Editing an antibody Fv against PHLOEM PROTEIN 2-LIKE A1

The target was PHLOEM PROTEIN 2-LIKE A1, from Triticinae: MGTALSRLCPCCFGSPAAPAATITERSTSTTSDKTQPERPTKKHWVDEKGNSCFMLLPRGLSIAWAEDPSYWAWLPPPPGEGSDGNAAGEEVAELKNVWSLEVNGKLELSQLTPGATYEVAFEVMLKQGCAGWQVPVDLQLELPGARAQGRKESMEKKARGQWLPLKVGDVEVEKGQQGGELVVTMSQDGGHWKSGLVVRGIRIAPKT

The starting Fv, numbered sequentially along each chain, was: VH: EVQLVESGGGLVQPGGSLRLSCAASEFTFNQYYMSWVRQAPGKGLEWVSVISLRRYKYYADSVKGRFTISRDNSKNTLYLQMNSLRAEDTGVYYCARLDSSPFEYWGQGTLVTVSS VL: DIQMTQSPSSLSASVGDRVTITCQASQDIYSFLNWYQQKPGKAPKLLIFDTSSLDTGVPSRFSASGSGTDFTFTISSLQPEDIATYYCHQLSRHSFTFGQGTRLEIK

This is the structural model for those sequences.
Amino acid sequence: MGTALSRLCPCCFGSPAAPAATITERSTSTTSDKTQPERPTKKHWVDEKGNSCFMLLPRGLSIAWAEDPSYWAWLPPPPGEGSDGNAAGEEVAELKNVWSLEVNGKLELSQLTPGATYEVAFEVMLKQGCAGWQVPVDLQLELPGARAQGRKESMEKKARGQWLPLKVGDVEVEKGQQGGELVVTMSQDGGHWKSGLVVRGIRIAPKT
Amino acid sequence: EVQLVESGGGLVQPGGSLRLSCAASEFTFNQYYMSWVRQAPGKGLEWVSVISLRRYKYYADSVKGRFTISRDNSKNTLYLQMNSLRAEDTGVYYCARLDSSPFEYWGQGTLVTVSS
Amino acid sequence: DIQMTQSPSSLSASVGDRVTITCQASQDIYSFLNWYQQKPGKAPKLLIFDTSSLDTGVPSRFSASGSGTDFTFTISSLQPEDIATYYCHQLSRHSFTFGQGTRLEIK
């Protein structure tokens, strides 16, 4: 987690510290193919207040039919967007066409900074020419021992061609919180075709 | 090759209960919706239930309220809990994977007989 | 549940004949319709998915078309190995129902 300077330079000295770099976790391959690189699954950084922040990347999510090219295309992120450089091999997931959407992410609550209130949001883009978004998506945040927070998010009038947050809910972790996971879901279950949604990930970071 | 192996069938009296299991292997189980389909002797195929990754469970009207579909992704296993069984529930129960060519992969089936 | 009505329920035809089976849905299922072949004592085999796409290894004498509520399955020249029961199957989030089946026999 912190840099060597963080461990060697107590904050009482006032020494300027370099901003903590974004740490990228990568999947352990489930294939025996040694030529296939591990893929980024999660980014972690620390904000100005010392709170841990995360981006759950699409390869770290549970996506219905993720390995079926009829349903999902796996693409590099668009150039020049997102000011914090992309990790090598980072991908976005583009929905080609699907009749049932389900995207799940999870994070151990022990990774969150106690006392901070976190906002949980999907980061998505609706491409020009997307279809099937007249019906809202369901967004759900589940915490151990608590009622799920759920909401319907209208997609019909959202801007196309730009990254948008879809706020799912808020999380606050108390000091001494037991283990367990938060689970975040974006879904839309219907018989109508949906296309042209691009998923960048799930951002889990303190509220402003 | 995708493998689906059903078990748990047998003879049961009306009003009884039975739990079917389906062991899945050779694919990433937690990325697929799964389904149960049954076939009474000499009759056609009847869809029973489908389960998504986490959120959605759907049932045919004929079993709604009596059957419960579930899955354990850590064990790559699909389940069907059947309660309040009736004679018309008799048949071979197949486990099937739902994908872009849905129900392309089926198990061999397990026989459930509901008879007094 | 979405009702799927197949016609005919049974059919007897000679080798070389053109065979046509129809399927009607009780509501719009778009293109979410598959066709299955089932031989006695066997699990069903997928032949055609997404209305008209042949599964891998399926002979070209099989074809299908349709949209919305009306769908058609055709064997252009019946072969002895095509004796089976054929099912249409719709794939909607509301239900995933099969037609009642069409039993095909050789005269």

All structures and changes in binding were computed predictions, not measurements.

1. The first candidate carried VL p.Leu91Glu, in CDR-L3, where the leucine had grazed target Trp99. The predicted verdict was a greatly impaired binder, and the starting design remained the parent sequence. The candidate could not be placed reliably on the target, so its contacts were unknown. A plausible cost was setting a carboxylate, which needs water or polar partners, beside a largely nonpolar indole ring.

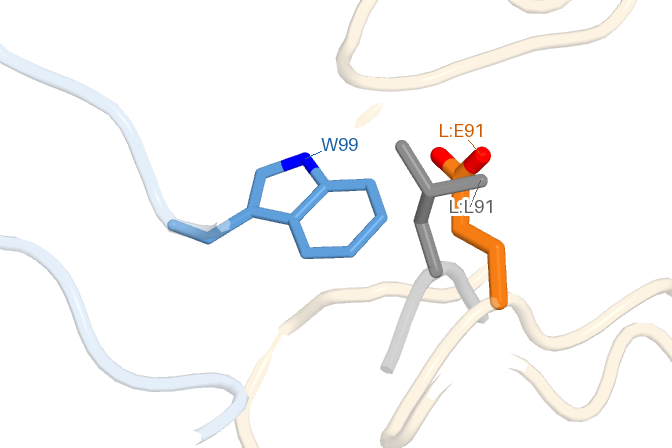
VL p.Leu91Glu is shown beside target Trp99, with the old side chain gray, the new one orange and the target residue blue. In every panel, a dashed line is a polar contact in that particular model; the text goes by what most predictions agree on, which may be fewer bonds.

2. This candidate combined VH p.Asp99Ile in CDR-H3 with VL p.Ser31Val in CDR-L1. The aspartate had lightly touched target Trp65 and Tyr71, while the serine had no lasting contact. Set against the parent sequence, its predicted binding was far inferior, and both edits were dropped. The isoleucine only brushed target Trp65, Asp68 and Tyr71, and the valine found no partner. VH Leu98 lost its packing against target Trp99, and VH Ser100 its hydrogen bond to target Asp68. This suggested a disturbed CDR-H3, although neither edit could be blamed alone.

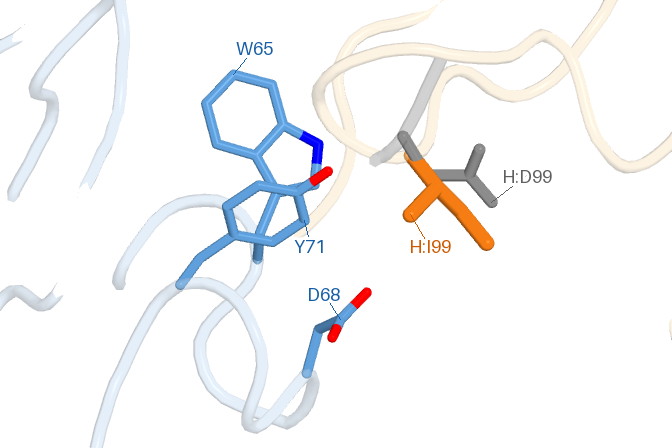
VH p.Asp99Ile is shown with target Trp65, Asp68 and Tyr71.

3. VH p.Gln31Tyr changed a CDR-H1 residue that lay against target Ala66 and Glu67 and shared a backbone-to-backbone hydrogen bond with target Trp65. The edit was expected to improve binding, and it entered the parent sequence. Tyrosine kept the same contacts, and the differences lay elsewhere. VH Thr28 and Tyr32 engaged target Glu67, while VH Ser100 traded its bond to target Asp68 for packing against target Trp65. The benefit may therefore have come from how the surrounding loops settled, more than from the ring itself.

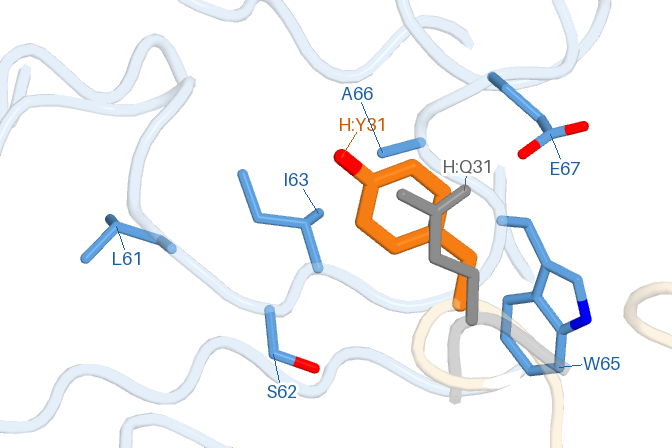
VH p.Gln31Tyr is shown with target Ser62, Trp65, Ala66 and Glu67.

4. VH p.Arg54Tyr replaced a CDR-H2 arginine that rested on target Asn104 and Val183 and formed a salt bridge with target Glu142. Against the parent sequence, the candidate lost on predicted affinity and was set aside. Tyrosine reached target Asn104 and Lys106 and made a backbone hydrogen bond with target Glu102, but the salt bridge and the Val183 contact were gone. CDR-H1 also lost contacts with target Ser62 and Glu67. The new interactions apparently did not repay these combined losses.

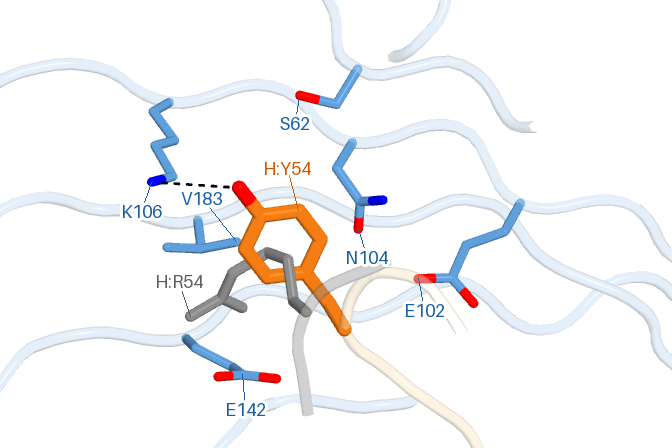
VH p.Arg54Tyr is shown with target Glu102, Asn104, Lys106, Glu142 and Val183.

5. The next candidate carried VL p.Phe96Arg, at a CDR-L3 position whose ring leaned on target Trp99. The modelled verdict was a severely impaired binder, so the parent sequence stood. Arginine held no stable contact with the target, and CDR-H1 lost contacts even as CDR-H2 gained some. As with VL p.Leu91Glu, a charge had replaced a hydrophobic group near target Trp99. The charges were opposite in sign, which suggested that this patch preferred nonpolar neighbors.

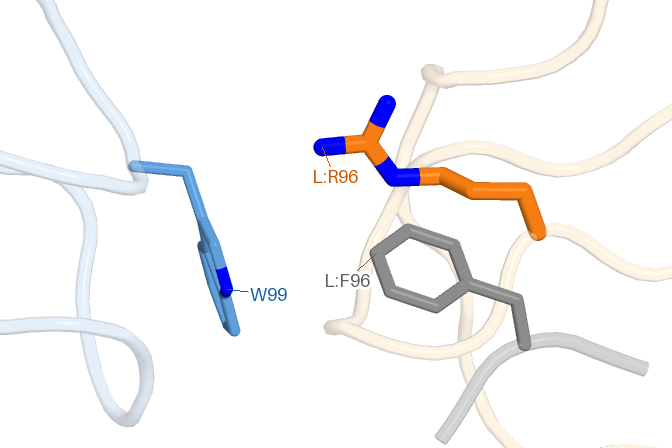
VL p.Phe96Arg is shown beside target Trp99.

6. VH p.Tyr33Ala altered a CDR-H1 tyrosine that packed against target Trp65 and Ser100 and hydrogen-bonded to target Ser100 and Glu102. The edit was expected to weaken binding greatly and was not kept. No dependable bound arrangement emerged for this candidate. Tyrosine offers both a broad ring for packing and a hydroxyl for polar partners, and alanine's methyl group probably could replace neither.

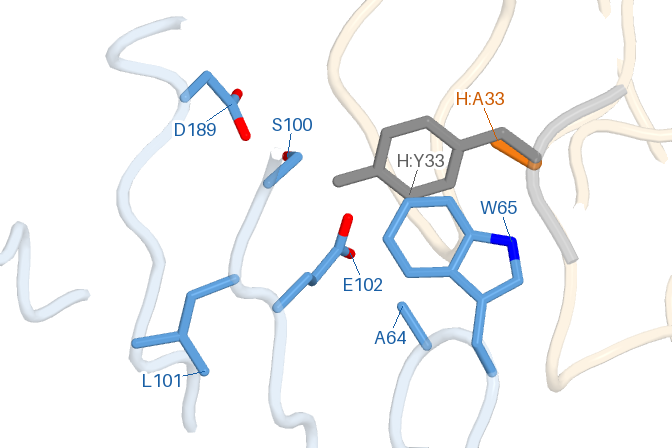
VH p.Tyr33Ala is laid onto the parent's pose, with target Ala64, Trp65, Ser100 and Glu102.

7. This candidate paired VH p.Asp99Lys with VL p.Arg93Thr. The CDR-H3 aspartate sat near the like charge of target Asp68 and made a backbone hydrogen bond with target Tyr71. The CDR-L3 arginine skimmed target Trp99, Asp189, Gly190 and Gly191. Against the parent sequence, the pair lost heavily on predicted affinity and was discarded. Its position on the target was too uncertain for contacts to explain why. Lysine near target Asp68 looked attractive on charge alone, but the aspartate may have supported its own loop, or the arginine may have mattered more than its light contacts implied.

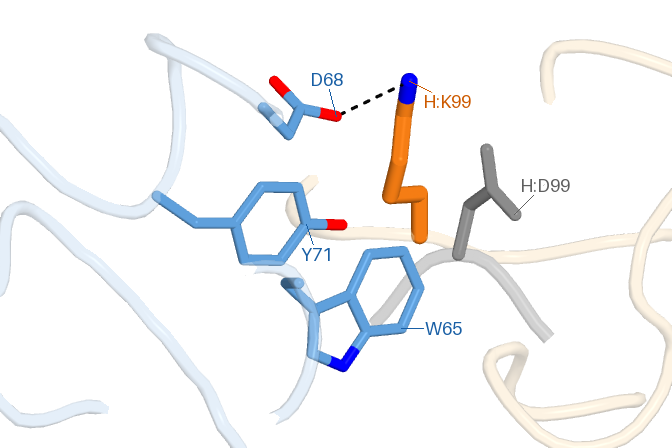
VH p.Asp99Lys is shown with target Trp65, Asp68 and Tyr71.

8. VH p.Tyr32His and VH p.Leu98Ile came together. The CDR-H1 tyrosine lay against target Trp65 and Glu67, and the CDR-H3 leucine made a backbone hydrogen bond with target Trp65. Compared with the parent sequence, computed binding was far inferior, and neither edit was retained. Isoleucine preserved the backbone bond, but histidine made only glancing contact with the tryptophan. VH Asp99 and Ser100 also lost their hydrogen bonds to target Tyr71 and Trp99, respectively. The smaller ring, the branching of isoleucine close to the backbone, or both could have loosened the fit.

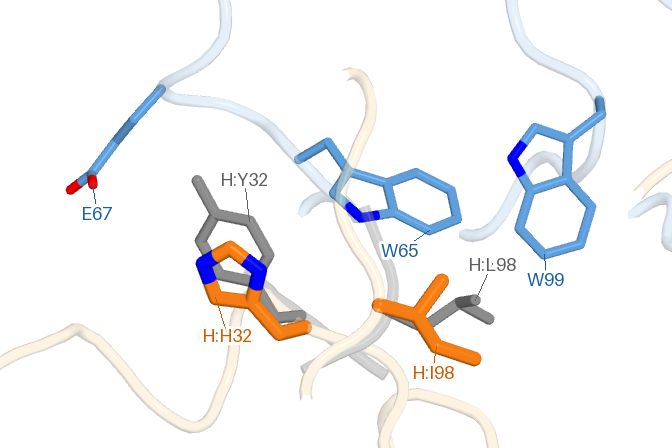
VH p.Tyr32His and VH p.Leu98Ile are shown with target Trp65, Glu67 and Trp99.

9. VH p.Ser100Asn and VH p.Pro102Phe both fell in CDR-H3. The serine touched target Trp65 and Tyr71 and hydrogen-bonded to the backbone of target Trp99, whereas the proline had no consistent partner. The pair was expected to improve binding, and both edits joined VH Tyr31 in the parent sequence. Asparagine kept the hydrogen bond and packed against target Tyr71, Val98 and Trp193, while phenylalanine just reached target Tyr71. Other contacts shifted in both directions. Asparagine's longer reach may have helped, as may freeing the backbone from proline, but the two effects were not separated.

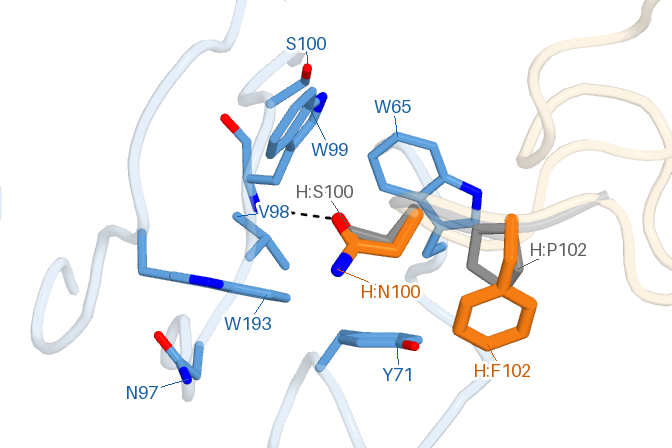
VH p.Ser100Asn and VH p.Pro102Phe are shown with target Trp65, Tyr71, Val98, Trp99 and Trp193.

10. VH p.Tyr31Ala returned to CDR-H1, where the tyrosine now covered target Ser62, Ala66 and Glu67 and retained its backbone bond to target Trp65. The candidate roughly tied with the parent sequence on predicted affinity, so tyrosine stayed. Alanine kept the backbone bond but gave up the packing, and VH Tyr32 lost its hold on target Glu67. The ring thus seemed dispensable in this background, perhaps because the main chain supplied the important interaction. Contacts alone did not explain why tyrosine had beaten glutamine yet only matched alanine.

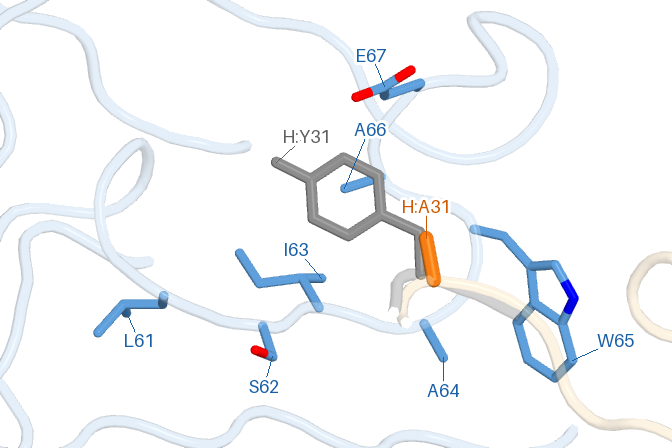
VH p.Tyr31Ala is shown with target Ser62, Trp65, Ala66 and Glu67.

11. This candidate joined VH p.Arg54Ser to VL p.Phe32Pro. The arginine contacted target Glu102, Asn104 and Val183 and paired with target Glu142, while the CDR-L1 phenylalanine rested on target Trp99. The predicted verdict was an essentially equivalent binder, and the parent sequence was unchanged. Serine kept only a faint contact with target Glu102. Proline, however, met both target Trp99 and Trp193, and VL Ser31 also settled against target Trp99. A gain in VL may have offset a loss in VH, or both edits may have mattered little.

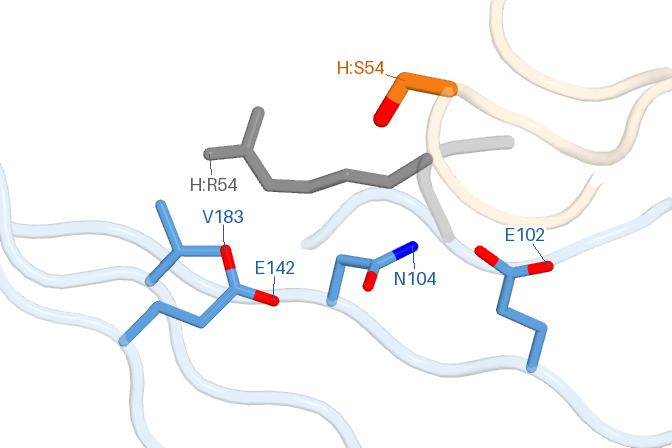
VH p.Arg54Ser is shown with target Glu102, Asn104, Glu142 and Val183.

12. VH p.Asn100Met was accompanied by VL p.Asp50Val. The asparagine contacted target Tyr71, Val98 and Trp193 and bonded to the backbone of target Trp99, and the CDR-L2 aspartate lay against target Trp193. Modelled binding was practically indistinguishable from that of the parent sequence, which was kept. Methionine spread across target Trp65, Tyr71, Val98, Trp99 and Trp193, with a backbone hydrogen bond to Trp99, while valine made no persistent contact. A flexible nonpolar chain suits such an aromatic surface, but losses at VL position 50 and in CDR-H1 may have cancelled any benefit.

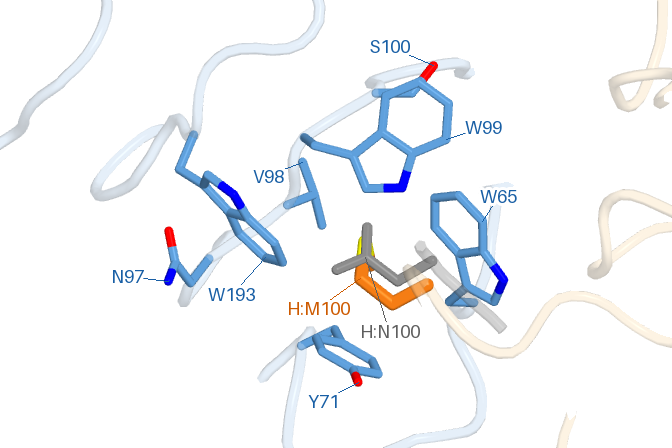
VH p.Asn100Met is shown with target Trp65, Tyr71, Val98, Trp99 and Trp193.

13. VH p.Tyr56Ser changed a CDR-H2 tyrosine that hydrogen-bonded to target Ser187 and lay over target Ser187 and Asp189. The edit was expected to leave binding about as it was, and it was not adopted. Serine did not engage the target steadily, and VH Arg55 lost its hydrogen bond to target Gln140. These interactions probably contributed little overall, as can happen when water serves polar groups about as well as a protein partner does.

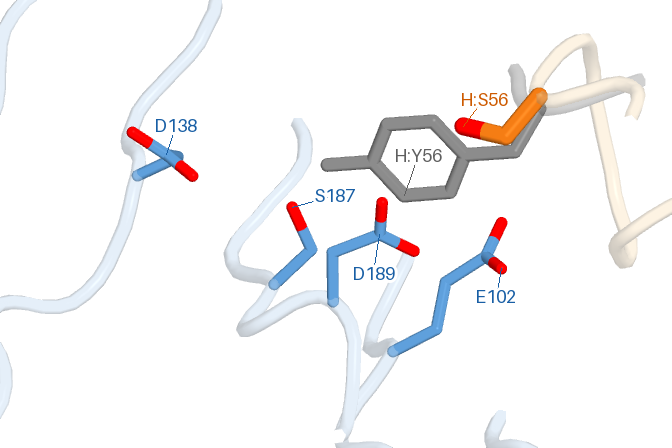
VH p.Tyr56Ser is shown with target Glu102, Asp138, Ser187 and Asp189.

14. This candidate combined VH p.Ser101Thr with VL p.Phe32Pro. The CDR-H3 serine had grazed target Trp193, and the phenylalanine rested on target Trp99. Against the parent sequence, the pair won on predicted affinity, and both edits were kept. Threonine and proline each packed against target Trp99 and Trp193. VL Ser31 and Arg93 gained contacts with target Trp99, although VH Asn100 left target Trp193 and VH Tyr33 lost its bond to target Glu102. Threonine's extra methyl and proline's compact ring plausibly fitted the two indoles more closely. Proline had made the same contacts in candidate 11, but neither edit was tested alone, so the credit belonged to the pair.

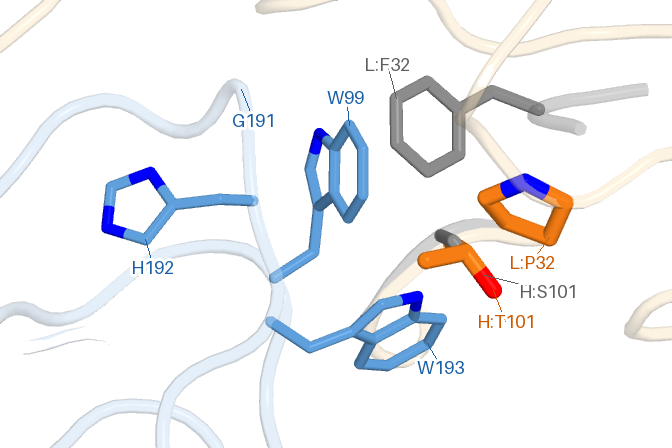
VH p.Ser101Thr and VL p.Phe32Pro are shown with target Trp99, Gly191, His192 and Trp193.

The best design overall was candidate 14: VH: EVQLVESGGGLVQPGGSLRLSCAASEFTFNYYYMSWVRQAPGKGLEWVSVISLRRYKYYADSVKGRFTISRDNSKNTLYLQMNSLRAEDTGVYYCARLDNTFFEYWGQGTLVTVSS VL: DIQMTQSPSSLSASVGDRVTITCQASQDIYSPLNWYQQKPGKAPKLLIFDTSSLDTGVPSRFSASGSGTDFTFTISSLQPEDIATYYCHQLSRHSFTFGQGTRLEIK

It carried VH p.Gln31Tyr, p.Ser100Asn, p.Ser101Thr and p.Pro102Phe, together with VL p.Phe32Pro. It was predicted to bind far better than the starting Fv, and its interface was modelled with confidence.

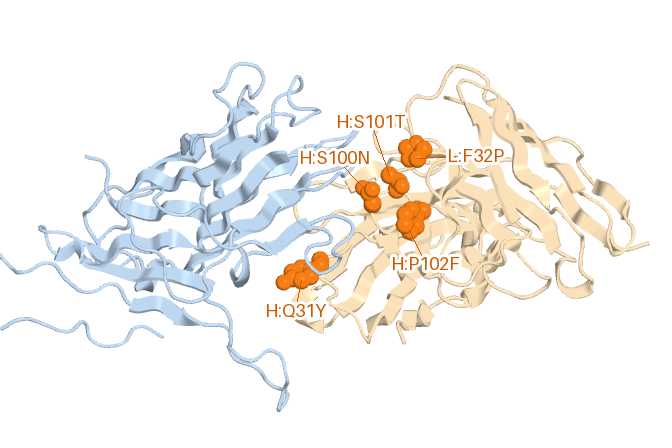
The whole final complex is shown with the target pale blue, the binder pale orange and the side chains that differ from the start as orange spheres.

The predictions favored close, uncharged packing around target Trp99 and Trp193. VH Thr101 with VL Pro32 supplied it, alongside VH Asn100 with Phe102 near target Tyr71. Methionine was also tolerated at VH position 100 when paired with VL Val50. Hydrophobic side chains were preferred at VL positions 91 and 96, where the charged replacements were very costly.

Around target Trp65, the predictions favored keeping the ring and hydroxyl of VH Tyr33 and the backbone hydrogen bonds from VH positions 31 and 98. They also argued against disturbing VH Tyr32, Leu98 and Asp99 or VL Arg93, though that evidence came only from paired edits. Near target Glu142, arginine was preferred to tyrosine at VH position 54, while serine was tolerated in the company of VL Pro32. VH positions 31 and 56 accepted small side chains with little predicted change, so a visible contact was not always a needed one.